Reading side-chain swaps in a nanobody against a DUF6922 protein

How can a nanobody grip a surface where greasy side chains lie among charged groups and exposed backbone? It must cover the hydrocarbon without stranding polar atoms that would otherwise bond to water. That is the problem posed by this site, built from helices and loops, on a DUF6922 domain-containing protein from Flavobacteriaceae.

Target sequence: MKKTVNILEKIPNYVFWDLDVTKLNIHKDSDVIISRILMFSDFSNYSDNILFLESLYTEETIKRVIIASTERISDEICSLTSKRYNTPIKSKFNKYVYL

Starting nanobody: QVQLVESGGGVVQPGRSLRLSCAASGSISGILAIGWYRQAPGKQRELVASIIIAEDGTNYADSVKGRFTISRDNSKNTMYLQMNSLKPEDTAVYYCYALELLSPSRSSLRPYLYWGQGTQVTVSS

Predicted complex (target, then binder):
């Protein structure tokens, strides 16, 4: 039997700590996956994590998801992503808009 | 460690079709996603289509949905991009890519992308 490596099995478990990863689909659940990877991002890992997301999803999809997300994505990551895509993104905490 | 070779580019009139191929060789067992980027003159490289290997799920840029189809033949380690109803806006160098995660950790996913050399697609009347 040929074993196919599931990309979700490679992502550290703490990103989806409250979810059944076996029920997630990278294609169908892009909003959850993008939001959670960004929620667990900081200055030290953002470059790698955003490159990972961009290798799977279009910039347009990533923008749409982070703008609409209710996850607790830090102001730092919202600011970095706003600058990267030249797109305003509201703070998830205090309604500040980043540019 | 992974080598990607594209083929199938060319010059075509608007409304015509092309089929791009990307043959992969080397240590491919760790590849998690494959797909196509394109870069038009003076523009940044953009994702056109991708396949997530384990779920065989596909993603497309909005500008190509309904016109382009990505597929693969696992027996030949080859992926394809069928490009129908081509427009002048599709003119670009098309690159196949393959995604691997290099020992992901709590601090970083560590993505690595292998790239082909690119194939030119020109759509003009």
């Amino acid at each position: 039997m040929k074993k196919t490596v599931n990309i979700l099995e490679k992502i550290p478990n703490y990103v989806f700590w409250d979810l059944d990863v076996t029920k997630l689909n990278i294609h169908k659940d892009s909003d959850v996956i993008i939001s959670r990877i960004l929620m667990f991002s900081d200055f030290s890992n953002y470059s790698d994590n955003i490159l990972f997301l961009e290798s799977l999803y279009t910039e347009e999809t990533i923008k749409r998801v982070i703008i609409a997300s209710t996850e607790r994505i830090s102001d730092e990551i919202c600011s970095l992503t706003s600058k990267r895509y030249n797109t305003p993104i509201k703070s998830k905490f205090n309604k500040y808009v980043y540019l | 460690q992974v080598q990607l070779v594209e083929s199938g580019g060319g010059v075509v009139q608007p409304g015509r079709s092309l089929r791009l191929s990307c043959a992969a060789s080397g240590s491919i067992s760790g590849i998690l996603a494959i797909g196509w980027y394109r870069q038009a003159p003076g523009k940044q490289r953009e994702l056109v289509a991708s396949i997530i290997i384990a779920e065989d799920g596909t993603n497309y840029a909005d500008s190509v949905k309904g016109r382009f189809t990505i597929s693969r033949d696992n027996s030949k380690n080859t992926m394809y991009l069928q490009m129908n109803s081509l427009k002048p806006e599709d003119t670009a160098v098309y690159y196949c890519y393959a995604l691997e995660l290099l020992s992901p950790s709590r601090s970083s996913l560590r993505p690595y992308l292998y790239w082909g050399q690119g194939t030119q697609v020109t759509v003009s009347s």

All structures and effects here are computed, by comparing predicted interfaces, and none is measured. Numbering runs sequentially along each chain rather than following an antibody scheme. Each design is made from, and compared with, the best so far, called the incumbent.

1. Problem: What does L109R, in the binder's CDR3 loop, do?
Solution: It comes out far behind in the prediction. Leu109 nestles among target Ile11, Ile37, Asn49 and Phe52, whereas the arginine design has no reliable placement. Burying a charge in this largely greasy pocket is probably costly.

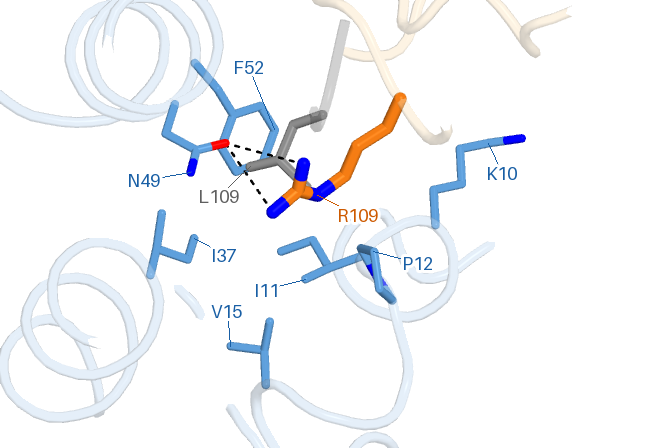
L109R near target Ile11, Ile37 and Phe52, with the old side chain gray, the new one orange and target residues blue. Only one of the repeated predictions is pictured each time, with dashes for its possible hydrogen bonds; the description keeps to bonds found in a majority of the models.

2. Problem: How does N59V + L113F, in CDR2 and CDR3, fare?
Solution: It ranks lower, with an uncertain pose. Binder Asn59 hydrogen-bonds to the backbone of target Leu56, which valine's side chain cannot do. Binder Leu113 rests on target Leu51, where phenylalanine may fit poorly. Either swap could be responsible.

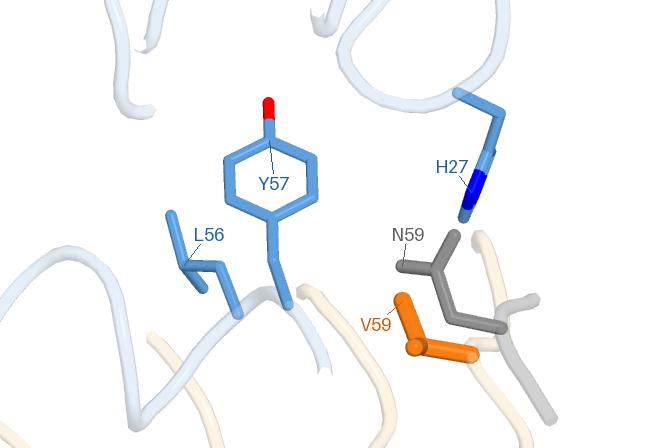
N59V beside target His27, Leu56 and Tyr57.

3. Problem: What follows from L109S in CDR3?
Solution: It is predicted to be severely damaging, and no convincing complex emerges. Small, polar serine would leave the pocket around target Ile11 and Phe52 underfilled. Together with arginine, this suggests a need for hydrophobic bulk.

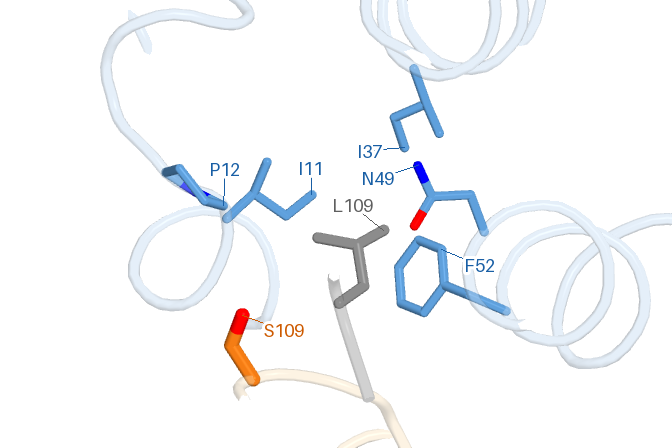
L109S, laid onto the incumbent's pose, near target Ile11 and Phe52.

4. Problem: What is the effect of L32I in CDR1?
Solution: The modelled interaction gets weaker. Binder Leu32 lies against target Val5, Ile7 and Lys10, but the variant cannot be placed with confidence. Isoleucine is similarly greasy and branches nearer the backbone, so shape may be the issue.

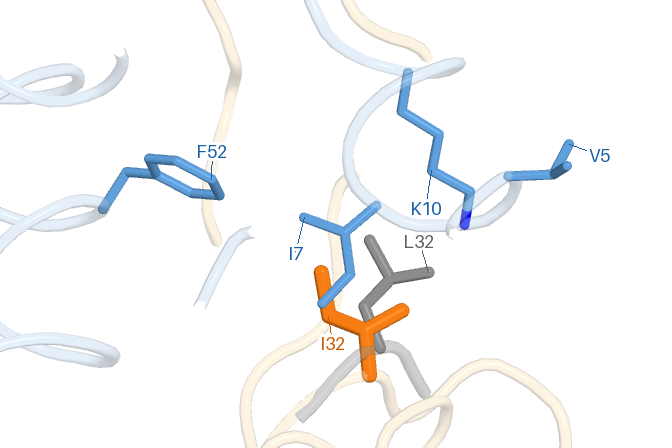
L32I with target Val5, Ile7 and Lys10.

5. Problem: Where does P111M, in CDR3, rank?
Solution: Much lower, and without a dependable pose. Binder Pro111 sits against target Asp48, Leu51 and Phe52. Its ring offers a compact surface and restrains the loop, and flexible methionine plausibly sacrifices both.

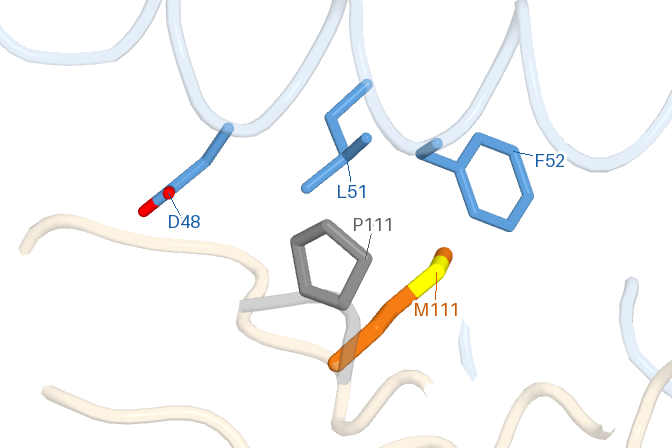
P111M, laid onto the incumbent's pose, by target Asp48, Leu51 and Phe52.

6. Problem: What happens with L32M + S50D, in CDR1 and CDR2?
Solution: The pair is predicted to diminish binding sharply, leaving the pose unresolved. Methionine alters the binder's contact with target Val5, Ile7 and Lys10. Aspartate puts a possibly buried charge where binder Ser50 grazes target Ser55 and Leu56. Their effects cannot be separated.

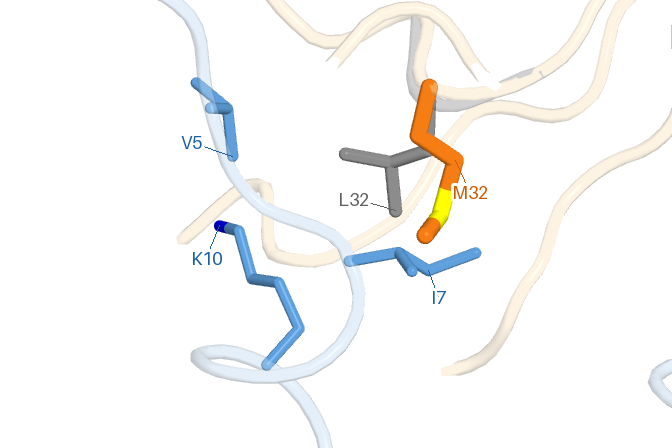
L32M, laid onto the incumbent's pose, near target Val5, Ile7 and Lys10.

7. Problem: What does S108R, in CDR3, do?
Solution: It comes out ahead in the prediction and becomes the incumbent. Ser108 hydrogen-bonds to target Asp48. Arginine makes a salt bridge there instead, lies along target Asn45 and hydrogen-bonds to the backbone of target Ser44. Binder Ser107 also gains a backbone hydrogen bond to target Tyr14. These gains apparently outweigh the loss of hydrogen bonds from binder Glu55 and Thr58 to target Asn25 and His27, and of binder Pro104's contact with target Lys10.

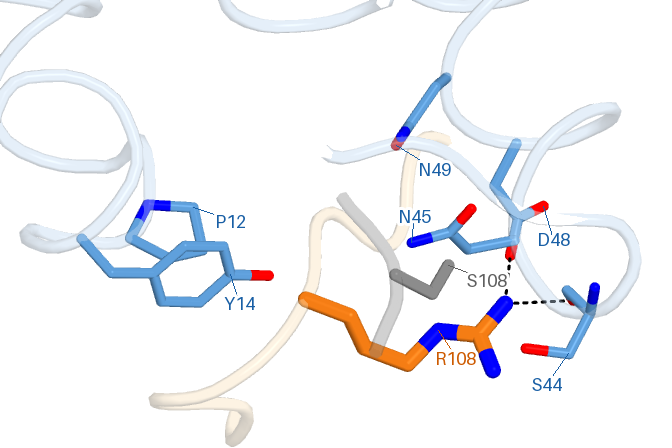
S108R with target Ser44, Asn45 and Asp48.

8. Problem: How does I52K, in CDR2, compare?
Solution: It ranks far lower, with no trustworthy pose. Binder Ile52 leans on target Ile26 and His27. Lysine probably disrupts that close packing while bringing a charge that needs water.

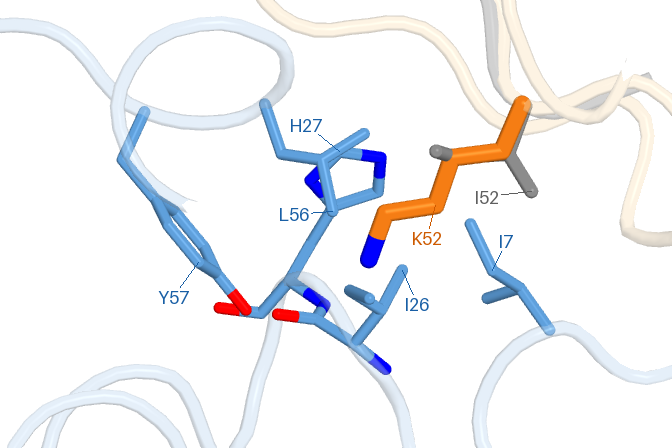
I52K, laid onto the incumbent's pose, near target Ile26 and His27.

9. Problem: What comes of Y97M, at the base of CDR3?
Solution: The modelled interaction gets much weaker, and the arrangement becomes uncertain. Binder Tyr97 presses against target Ser55 and hydrogen-bonds to its backbone. Methionine has neither the ring nor the hydroxyl, so either loss might matter.

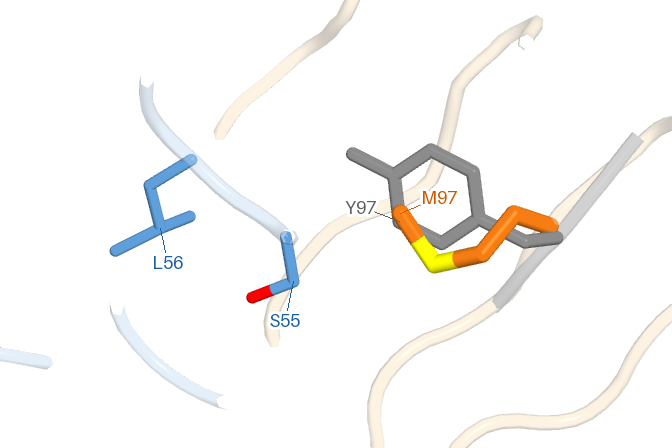
Y97M, laid onto the incumbent's pose, by target Ser55 and Leu56.

10. Problem: And Y97F, at the same position?
Solution: This too falls far behind in the prediction, without a reliable pose. Phenylalanine keeps the ring and lacks only the hydroxyl, which points to the hydrogen bond with target Ser55 as important.

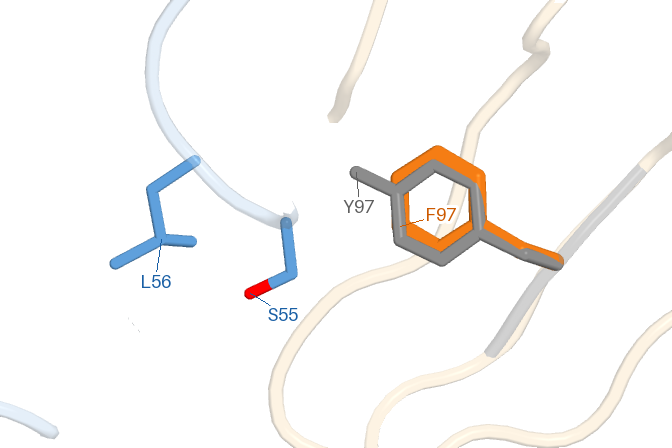
Y97F, laid onto the incumbent's pose, by target Ser55 and Leu56.

11. Problem: What is the effect of D56G in CDR2?
Solution: It is predicted to be tolerated, ranking about level, and the incumbent stays. Neither aspartate nor glycine keeps a lasting contact with the target, so removing this charge seems to matter little.

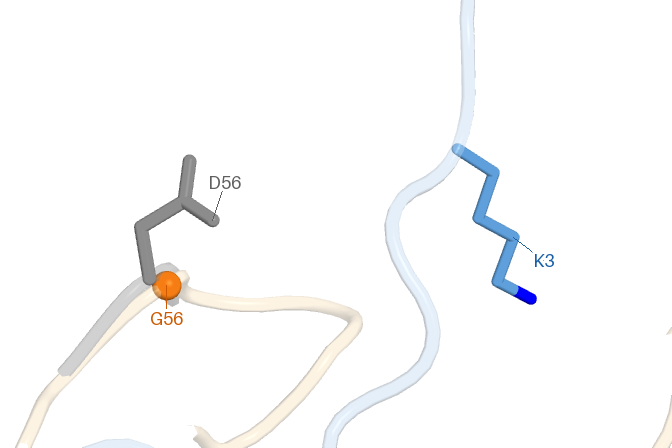
D56G with target Lys3.

12. Problem: How does I52M, in CDR2, fare?
Solution: It is predicted to be highly damaging, and the binder finds no clear placement. Methionine is uncharged, so charge alone cannot explain both results at this position. Target Ile26 and His27 seem to favor isoleucine's compact, branched shape.

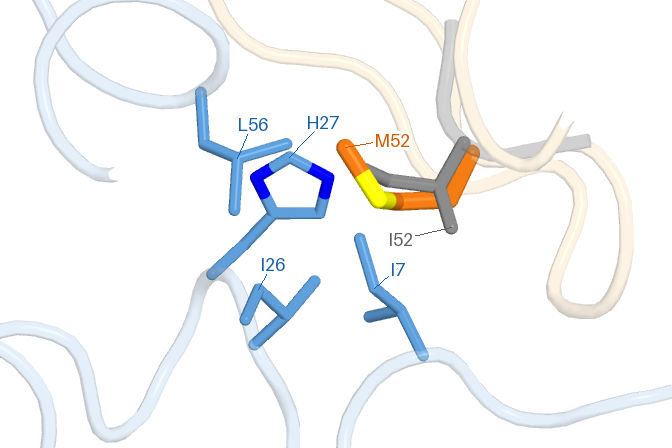
I52M near target Ile26 and His27.

13. Problem: What follows from L101I in CDR3?
Solution: It is predicted to boost binding and is carried forward. Both side chains contact target Lys10 and Phe52, while binder Leu109 loses a contact with target Pro12. The contacts do not explain the gain, though earlier branching might steady the loop.

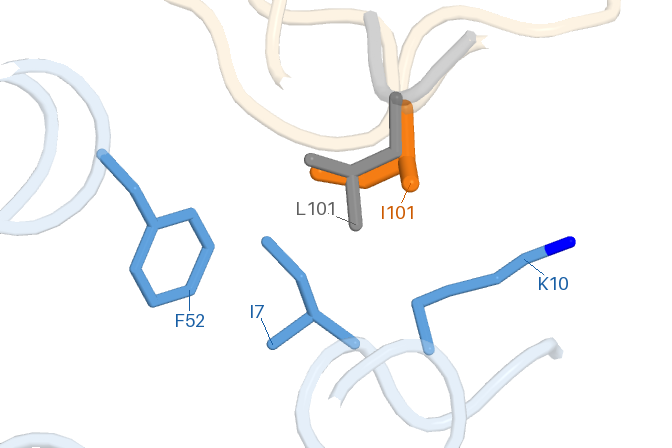
L101I with target Ile7, Lys10 and Phe52.

14. Problem: Where does A33V + N59V, in CDR1 and CDR2, rank?
Solution: Far lower. Binder Ala33 skims target Leu56, and Val33 only brushes Ile7, Ser55 and Leu56. Binder Val59 gives up asparagine's packing against target His27 and its hydrogen bond to the Leu56 backbone. Binder Leu47 and Pro111 also lose contact with target Tyr57 and Leu51, respectively. The missing hydrogen bond is a plausible cause, but is not isolated.

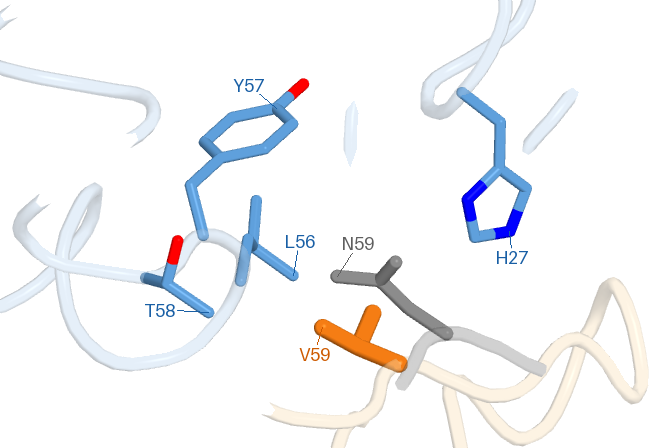
N59V among target His27, Leu56 and Thr58.

15. Problem: What does L32K + L109I, in CDR1 and CDR3, do?
Solution: Predicted binding drops steeply, and the pose is unsettled. Lysine brings charge to where binder Leu32 meets target Val5 and Ile7. Isoleucine reshapes the side chain that sits against target Ile11 and Phe52. Either could spoil a hydrophobic fit.

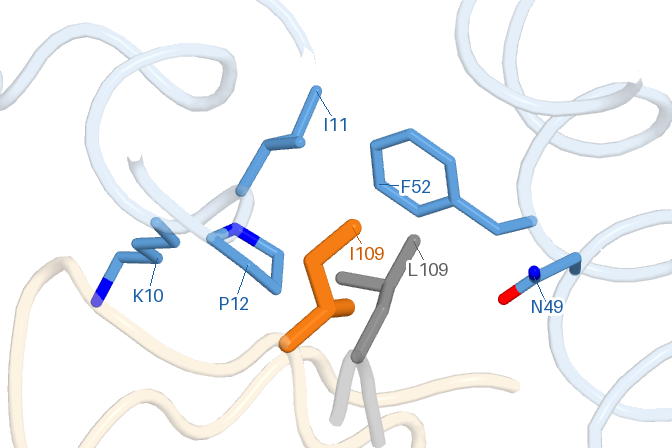
L109I near target Ile11 and Phe52.

16. Problem: What happens with A33V + P104G, in CDR1 and CDR3?
Solution: The pair is predicted to be advantageous and joins the incumbent. Binder Val33 now sits firmly against target Leu56, which alanine only skims. Binder position 104 has no persistent target contact before or after, though glycine may relax the loop. Neither swap can take sole credit, but Val33 working here makes N59V the likelier culprit in design 14.

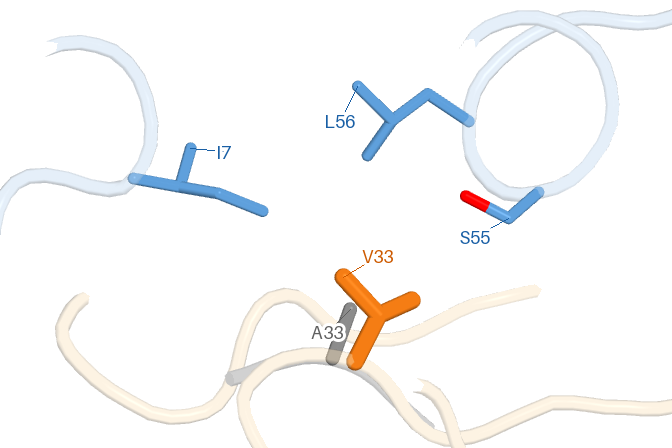
A33V with target Ile7, Ser55 and Leu56.

17. Problem: How does I101N + R106T, both in CDR3, compare?
Solution: It comes out well behind in the prediction, by a large margin and with no credible pose. Binder Ile101 covers target Ile7, Lys10 and Phe52, whereas Arg106 merely grazes target Pro12. A polar amide on that greasy patch is the likelier cause, although the swaps are not tested separately.

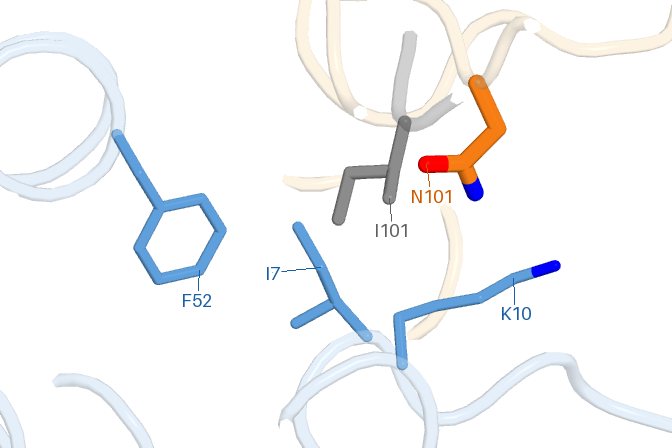
I101N, laid onto the incumbent's pose, near target Ile7, Lys10 and Phe52.

18. Problem: What comes of S50I + R108I, in CDR2 and CDR3?
Solution: The modelled interaction gets far weaker. Binder Ile50 packs against target Leu56, which serine only brushes. Binder Ile108, however, forfeits the salt bridge to target Asp48 and the hydrogen bond to Ser44, keeping faint contact with Pro12, Tyr14, Asn45 and Asn49. Those losses fit design 7, though Ile50 may contribute.

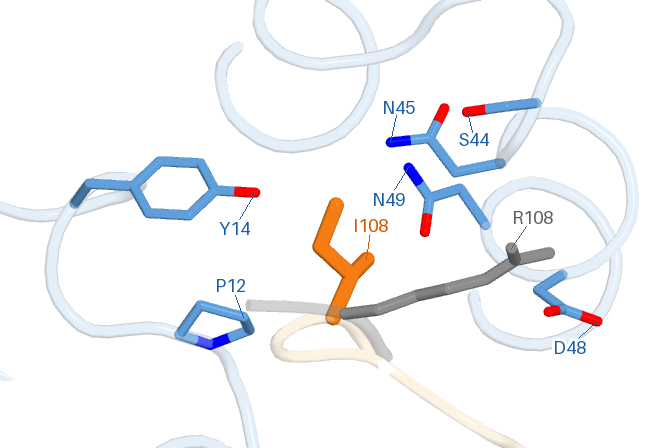
R108I among target Ser44, Asn45 and Asp48.

19. Problem: What does L32I, in CDR1, do in the present incumbent?
Solution: It ranks lower, as in design 4. Binder Leu32 contacts target Ile7, and isoleucine reaches both Ile7 and Lys10, so the contacts do not account for the decline.

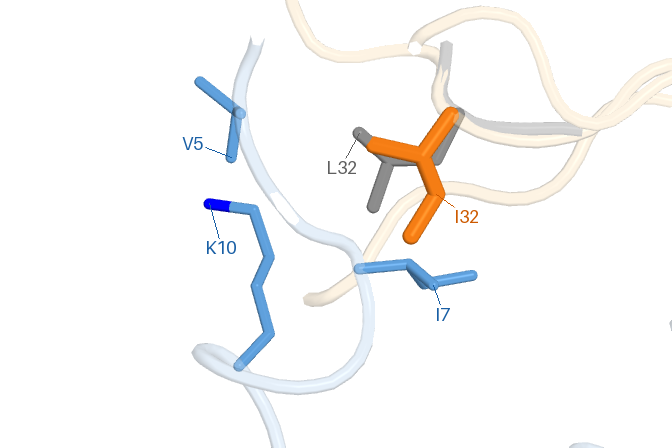
L32I beside target Val5, Ile7 and Lys10.

The best overall is design 16, carrying A33V + L101I + P104G + S108R. It ranks far above the starting nanobody, and its predicted interface is moderately confident.

Final nanobody: QVQLVESGGGVVQPGRSLRLSCAASGSISGILVIGWYRQAPGKQRELVASIIIAEDGTNYADSVKGRFTISRDNSKNTMYLQMNSLKPEDTAVYYCYALEILSGSRSRLRPYLYWGQGTQVTVSS

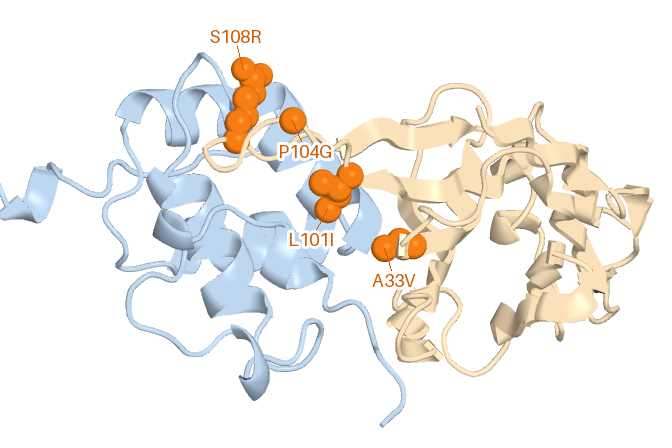
The whole final complex, with the target pale blue, the binder pale orange and side chains that differ from the start as orange spheres.

What does this target want from a binder? The predictions favor closely fitted hydrophobic side chains over target Phe52 and its neighbors: binder Leu109 against Ile11 and Phe52, Ile101 against Ile7, Lys10 and Phe52, and Pro111 against Leu51 and Phe52. They also favor binder Leu32 at target Ile7 and binder Ile52 at target Ile26 and His27. Binder Val33 against target Leu56 is favored too, though only as part of a pair with Gly104. Binder Tyr37, Leu47 and Leu99 contact the target as well, but are never varied.

Among polar contacts, the predictions favor binder Arg108 paired with target Asp48, the hydroxyl of binder Tyr97 at the backbone of target Ser55 and, less certainly, binder Asn59 at the backbone of target Leu56. They argue against removing these groups, against placing charged or polar side chains on the greasy patches, and against assuming that hydrophobic residues of similar size are interchangeable.